Student: What is the target?

Tutor: It is a GNAT family N-acetyltransferase from Pseudomonadota, possibly just one domain of the protein. The binder is a nanobody.

Student: The target sequence is: MLELKPLAEEKREWFISSLQWAFKQAMLDELAENEEIISREEIEATMKADTAQSLQIEYQGQPVAGAVVRIDEQTQRNCLDLFFVTANEHSKGFGLTAWQAIERHYPQTKIWETHTPYFEKRNIHFYVNKCGFKIVEFYHEKNPDPHSPNLQKNEQNSPLDEMFRFEKEMKTP

The starting nanobody is: QVQLVESGGALVQPGGSLRLSCAASGFTFILSVLRWYRQAPGKEREWVAGMMTIGSRTSYEDSVKGRFTISRDDARNTVYLQMNSLKPEDTAVYYCNVNRGRNYWGQGTQVTVSS

The two are predicted to dock like this:
């Protein structure tokens, strides 16, 4: 049973380093090596964004996952901005369970939104096939952004042109 | 209240430099694609430079490569375009674009390169 808590100040460094490590492991096979896949400053800006809540997720008192969500109290169209599972043995297979813990913690949510780059196939599988999200937005050459007809010029083979946005409509009690 | 606001556009002489800024409010650049576009009078808007924030991977249109640099400051939630060795053909309105699963556009800032 996973327990979700607000991120404690003494766990802040664990959160940042564990997130960076998890993202680095996920990206080594898809992109060229990088010194820093996601910066501390980017993580911190996300944590302090308006309406953001930073969360630690524990199994038997041990941190196994973390997230940053944004909660809109008026609309309950909520966002998952950051989500990671630690890369240790005790955390293997906790992805879906951790997401379900987030869903239970915010039972008023009408719609969850998240996004991921196209090339991260494991995130697409995870959100769509395991978590029940639907792809609602995808721009490419044959479905260009309506605000920029030249959006994919010079970037047709680049991950910069392809981003998935996912939504999950929650069942109203 | 998501908003992108460009600034830094000016009149400069050929060979000069400018730095454009694009300040974001209402969202952060996490897991985003950051882009600059430009639109010259009588032409279609064209892509100039881009950055995928994960890995900080950059790409540039051929005519600006080596002269323009896209960068960001996550603490200030701001994207930059450093433009060096400016030419008259760089004259355009420059637009900031952020794709975070949704596309956001600024209103543009005018750059004029003229003697």
């Amino acid at each position: 049973m996973l327990e979700l808590k607000p991120l404690a100040e003494e766990k802040r460094e664990w959160f940042i380093s564990s997130l960076q490590w998890a993202f680095k492991q996920a990206m080594l096979d898809e992109l060229a090596e990088n010194e820093e896949i996601i910066s501390r400053e980017e993580i911190e800006a996300t944590m302090k964004a308006d309406t953001a809540q930073s969360l630690q997720i524990e199994y038997q008192g041990q941190p196994v996952a973390g997230a940053v969500v944004r909660i809109d109290e008026q609309t309950q169209r909520n966002c998952l901005d950051l989500f990671f599972v630690t890369a240790n043995e005790h955390s293997k297979g906790f992805g879906l369970t951790a997401w379900q813990a987030i869903e239970r913690h915010y039972p008023q949510t009408k719609i969850w939104e998240t996004h991921t780059p196209y090339f991260e196939k494991r995130n697409i599988h995870f959100y769509v096939n395991k978590c029940g999200f639907k792809i609602v937005e995808f721009y490419h050459e044959k479905n260009p952004d309506p605000h920029s007809p030249n959006l994919q010029k010079n970037e047709q083979n680049s991950p910069l042109d392809e981003m998935f946005r996912f939504e999950k409509e929650m069942k109203t009690p | 209240q998501v908003q992108l606001v460009e600034s830094g556009g000016a009149l400069v002489q050929p060979g000069g430099s400018l730095r454009l800024s694009c300040a974001a409010s209402g969202f952060t650049f996490i897991l985003s694609v950051l882009r600059w576009y430009r639109q010259a009078p009588g032409k279609e808007r064209e892509w100039v430079a881009g950055m995928m924030t994960i890995g900080s991977r950059t790409s540039y249109e051929d005519s600006v490569k080596g002269r323009f640099t896209i960068s960001r400051d996550d603490a200030r939630n701001t994207v930059y375009l450093q433009m060096n060795s400016l030419k008259p053909e760089d004259t355009a309105v420059y637009y900031c674009n952020v794709n975070r699963g949704r596309n956001y556009w600024g209103q543009g800032t005018q750059v004029t390169v003229s003697s």

Where does it sit?

Tutor: It spans target helices bearing Phe23, Glu42 and Leu160, and strands bearing Asp81, Glu113 and His115. Numbering is sequential along each chain, not an antibody scheme. All structures and binding effects here are inferred by computation, not observed. Each trial is compared with the template, the best design so far.

Student: What does L31V+R102G+N103F do?

Tutor: In CDR1, Leu31 rests against target Phe23. In CDR3, Arg102 forms salt bridges with target Glu113 and Glu167, and Asn103 hydrogen-bonds to target Asp145. The result is a large predicted loss, with no reliable pose. Lost packing or charge pairing could be responsible, but the swaps cannot be separated.

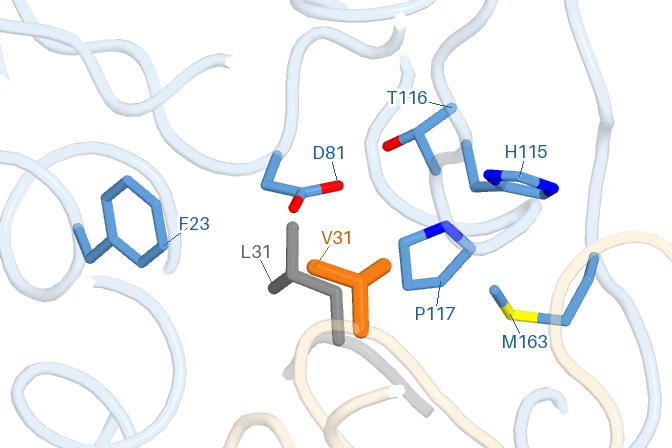
L31V near target Phe23 and His115, with the old side chain gray, the new one orange and target residues blue. In every panel, a dashed line is a polar contact in that particular model; the description keeps to bonds found in a majority of the models.

Student: And I30L+R57N+R102K?

Tutor: Ile30 in CDR1 nestles against target Ile38, Glu42 and Leu82, Arg57 in CDR2 grazes target Leu31 and Leu160, and Arg102 has its salt bridges. The predicted effect is strongly negative, and the placement becomes uncertain. Lysine keeps the charge at 102, which evidently cannot rescue this combination.

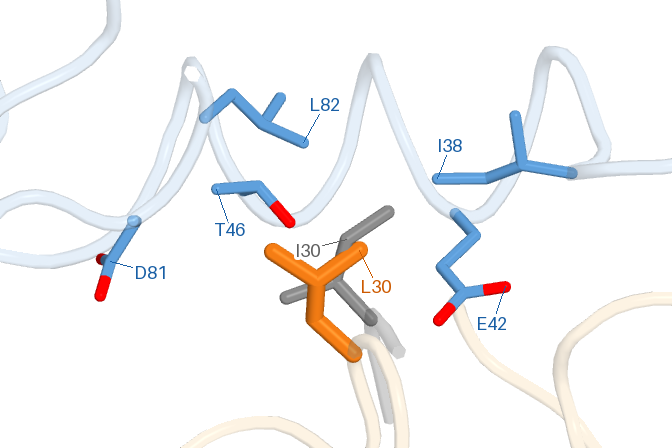
I30L beside target Ile38, Glu42 and Leu82.

Student: What about T53S+I54T+G101D?

Tutor: In CDR2, Thr53 hydrogen-bonds to target Glu42, and Ile54 lies against target Phe23, Met27 and Ile37. Gly101 in CDR3 skims target His115, Glu137, Met163 and Arg165. The set is computed to be highly unfavorable, without a dependable pose. Weaker hydrophobic packing at 54 is one possible cause.

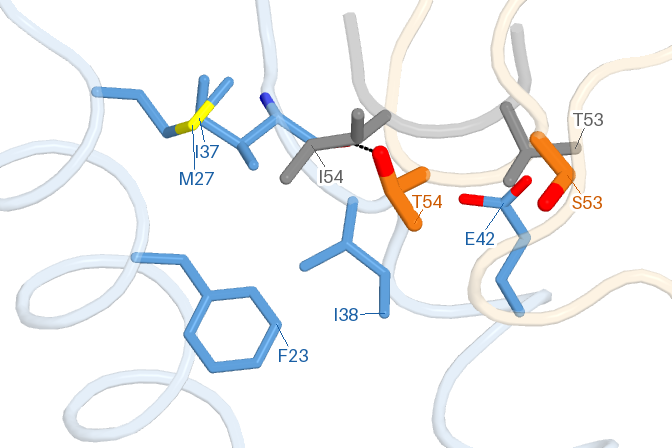
I54T and T53S with target Phe23, Met27, Ile37 and Glu42.

Student: How does G101F fare alone?

Tutor: It puts a ring where glycine only brushes the target around His115 and Arg165. There is a large predicted loss, and no credible pose remains. The space may be too tight, or the loop may need glycine's flexibility.

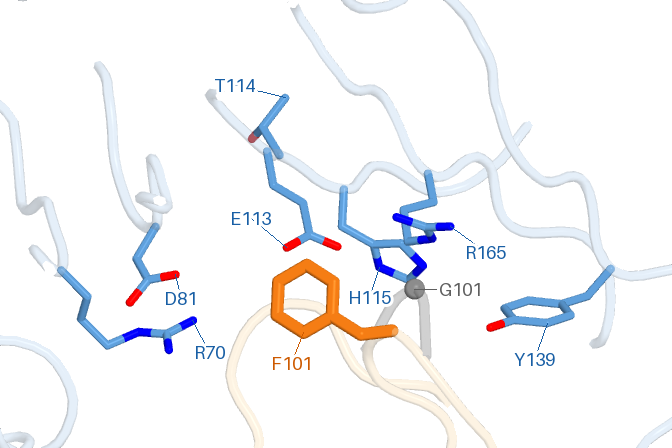
G101F among target Glu113, His115, Tyr139 and Arg165.

Student: And R102N?

Tutor: Arg102 pairs with target Glu113 and Glu167, though target Arg77 and Arg165 are also close. Its replacement has a strongly negative predicted effect, leaving the pose unresolved. Short, neutral asparagine cannot make salt bridges, which probably outweigh the nearby repulsion.

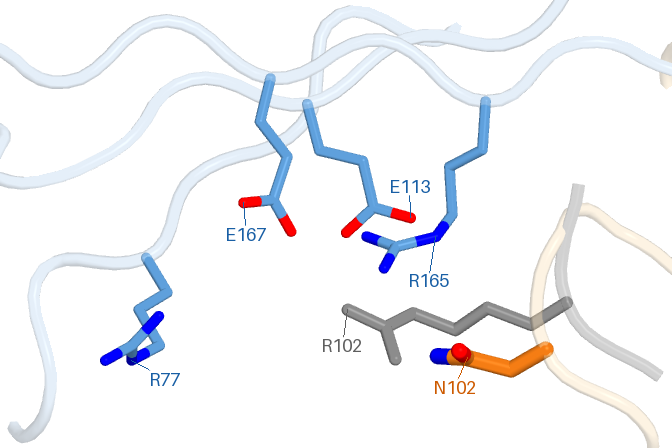
R102N with target Arg77, Glu113, Arg165 and Glu167.

Student: What happens with G26T+V33T+N103S?

Tutor: In CDR1, Gly26 has no lasting target contact and Val33 touches target Leu160, while Asn103 bonds to target Asp145. This is a predicted gain and becomes the template. Thr26 stays clear of the target, Thr33 keeps the Leu160 contact, and Ser103 only grazes Asp145. These contacts do not explain the gain, and no single swap can take the credit.

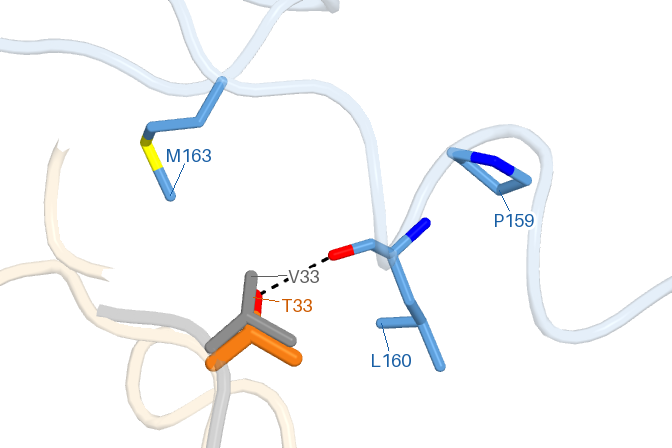
V33T next to target Pro159, Leu160 and Met163.

Student: What does I30R do to that template?

Tutor: Ile30 sits against target Ile38, Glu42 and Leu82, with its backbone bonded to target His115. The swap is computed to be very unfavorable, and no trustworthy pose emerges. Despite acidic neighbors, arginine is probably too long for this recess.

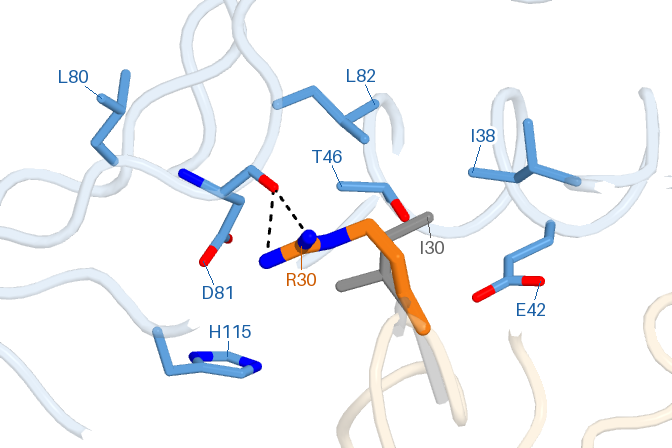
I30R among target Ile38, Glu42, Asp81 and Leu82.

Student: And L31F?

Tutor: Binder Leu31 meets target Phe23, and its backbone now bonds to target Glu42 and His115. Phenylalanine brings a large predicted loss and an uncertain placement. Its rigid ring may push the loop away from those backbone partners.

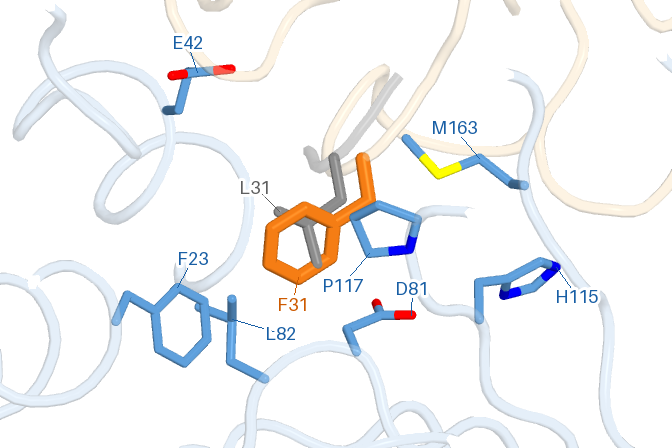
L31F near target Phe23, Glu42 and His115.

Student: What about R57G?

Tutor: In this template, Arg57 lies along target Glu35 and forms a salt bridge with it. The predicted effect is sharply negative, with no settled pose. Glycine gives up that pairing and may also loosen CDR2.

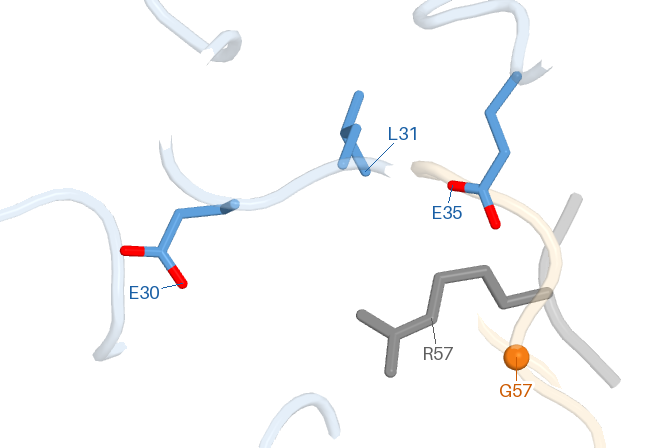
R57G beside target Glu30, Leu31 and Glu35.

Student: How does L31A+G55A+R100S turn out?

Tutor: Binder Leu31 contacts target Phe23, Gly55 in CDR2 skims the target loop from Glu35 to Ile37, and Arg100 in CDR3 pairs with target Asp81 while leaning on His115. Together the swaps give a large predicted loss and no reliable pose. Hydrophobic packing and a salt bridge are given up at once, so the blame cannot be divided.

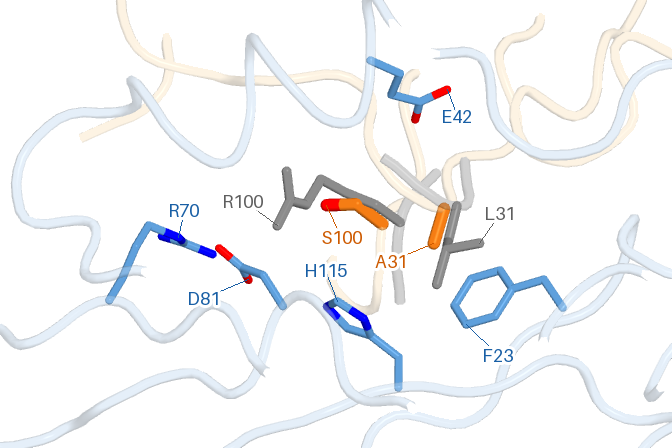
L31A and R100S with target Phe23, Asp81 and His115.

Student: And S103I?

Tutor: Ser103 makes only glancing contact with target Asp145. Isoleucine is computed to be strongly favorable and joins the template. It settles against target Tyr139, probably gaining by covering the aromatic ring with a nonpolar side chain.

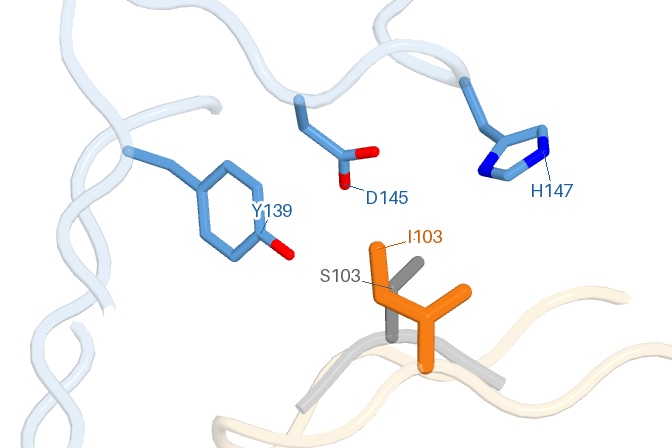
S103I near target Tyr139, Asp145 and His147.

Student: What does S32W do?

Tutor: Ser32 in CDR1 just reaches target Met163. A large predicted loss follows, and the nanobody has no convincing placement. Tryptophan likely needs more room than there is, since light contact need not mean empty space.

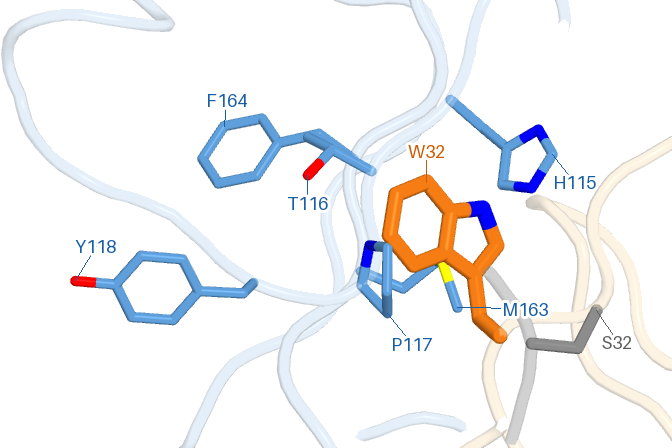
S32W, laid onto the earlier design's pose, with target His115, Pro117 and Met163.

Student: What about I54D?

Tutor: Ile54 here rests on target Met27 and Ile37. The predicted effect is heavily negative, with no dependable pose. Burying a carboxylate against these nonpolar residues would shed its water and offer no charge partner in return.

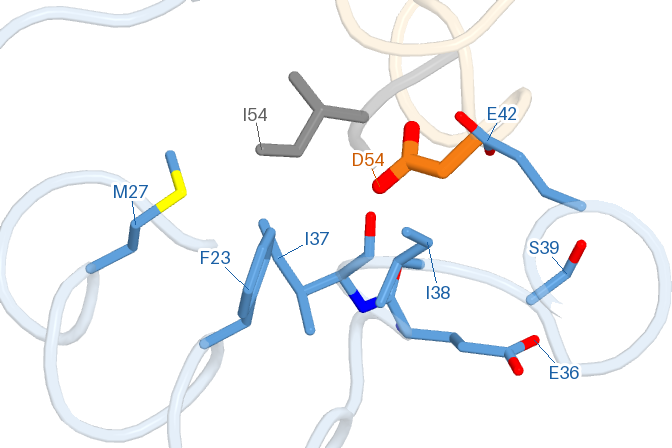
I54D, laid onto the earlier design's pose, near target Phe23, Met27 and Ile37.

Student: And T53L?

Tutor: Thr53 hydrogen-bonds to target Glu42. The swap is computed to be very unfavorable, leaving the pose in doubt. Leucine lacks the hydroxyl and adds bulk, and either could matter.

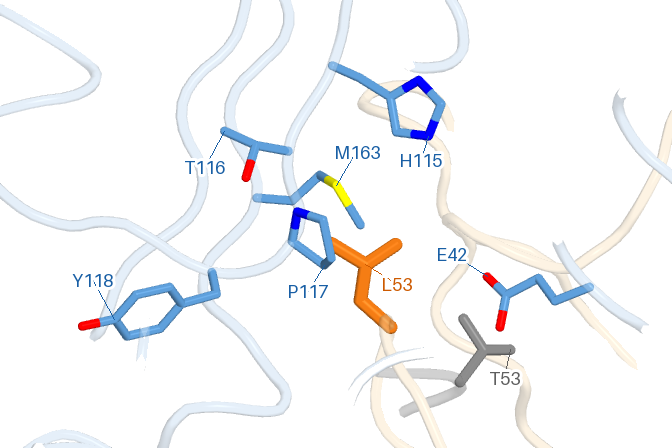
T53L, laid onto the earlier design's pose, with target Glu42, His115 and Pro117.

Student: How does R35H fare?

Tutor: Arg35, at the end of CDR1, only brushes target Leu160 in this template. The outcome is a large predicted loss. Yet His35 touches target Asp161 and hydrogen-bonds to it, so the contacts do not explain the result. Losing positive charge near an acidic surface is one possibility.

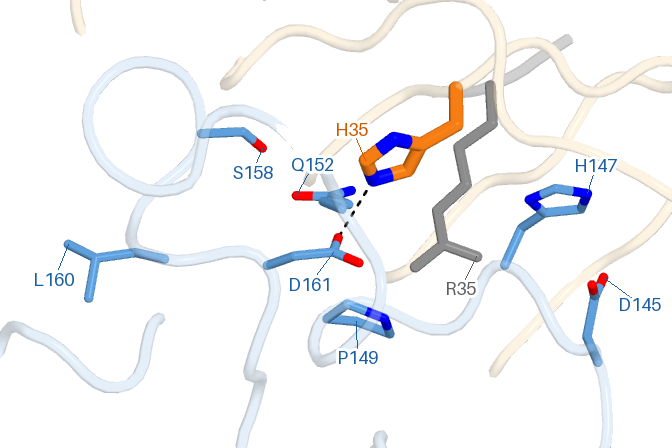
R35H near target Leu160 and Asp161.

Student: What about I30T?

Tutor: Ile30 now touches target Glu42, Thr46 and Leu82, with its backbone bonded to His115. The predicted effect is positive, and Thr30 enters the template. It hydrogen-bonds to target Thr46, contacts Asp81 and Leu82, and keeps the backbone bond. Binder Leu31 also reaches target Leu82. A compact, branched side chain with a hydroxyl seems to suit this partly polar recess.

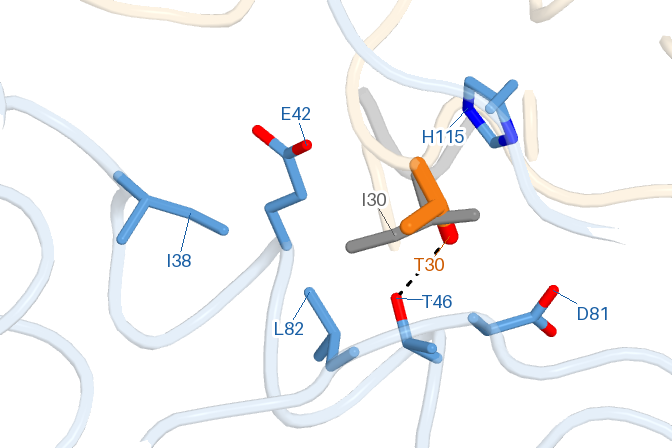
I30T among target Thr46, Asp81, Leu82 and His115.

Student: And G55L+G101R+R102H?

Tutor: Gly55 shares a backbone hydrogen bond with target Ile37, Gly101 skims the target around His115, and Arg102 pairs with target Glu113. This is computed to be highly unfavorable, and no credible pose results. Crowding at either glycine or a lost salt bridge could account for it.

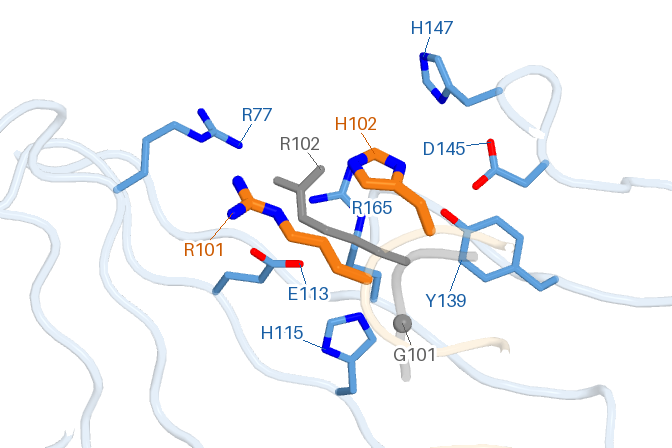
G101R and R102H with target Glu113, His115 and Arg165.

Student: What does R102N do in this template?

Tutor: Arg102 pairs with target Glu113 and lies against target Arg165. The swap is a predicted loss, milder than before, and this time a pose survives. Asn102 touches Arg165 and hydrogen-bonds to it, but the salt bridge goes, and binder Ile54 loses contact with target Phe119. The new bond apparently cannot replace the charge pair.

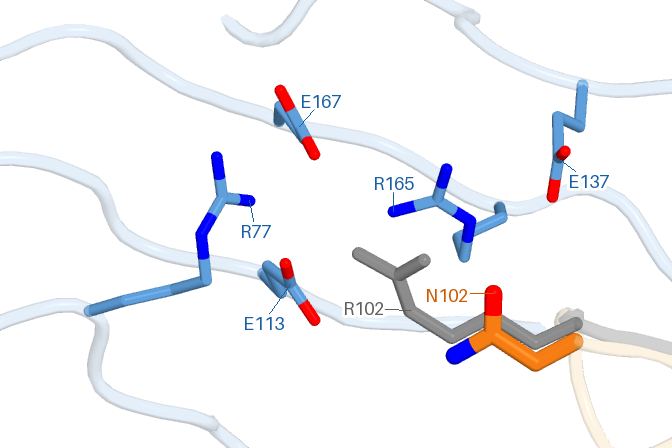
R102N beside target Arg77, Glu113 and Arg165.

Student: Which design is best overall?

Tutor: It is the template carrying G26T+I30T+V33T+N103I, a large predicted gain over the start, with a confidently modelled interface. Its sequence is: QVQLVESGGALVQPGGSLRLSCAASTFTFTLSTLRWYRQAPGKEREWVAGMMTIGSRTSYEDSVKGRFTISRDDARNTVYLQMNSLKPEDTAVYYCNVNRGRIYWGQGTQVTVSS

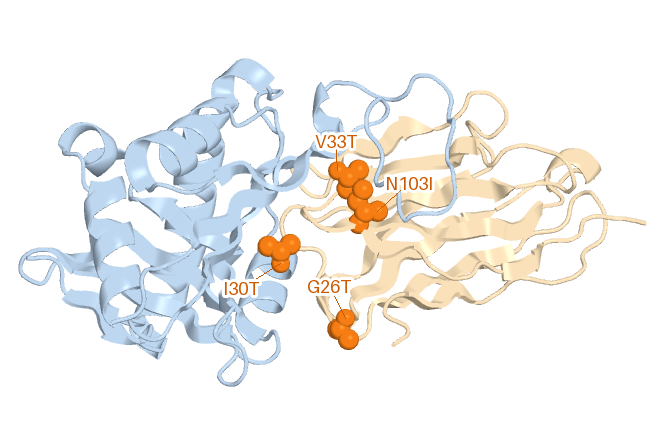
The final complex, with the target pale blue, the binder pale orange and side chains that differ from the start as orange spheres.

Student: So what does this target want from a binder?

Tutor: The predictions favor well-fitted nonpolar side chains: binder Leu31 against target Phe23 and Leu82, Ile54 against target Phe23, Met27, Ile37 and Phe119, and Ile103 on target Tyr139. They favor small hydroxyl-bearing residues at 30 and 53, bonding to target Thr46 and Glu42, along with backbone bonds from binder positions 30 and 31 to target His115.

They also favor arginines facing acids: binder Arg35 with target Asp161, Arg57 with target Glu35, and Arg102 with target Glu113. Binder Arg100 pairs with target Asp81, and framework Arg72 with target Glu42, though neither is tested alone.

They argue against removing the tested arginines, placing an acid at binder position 54, or adding bulk at 30, 31, 32, 53 or 101.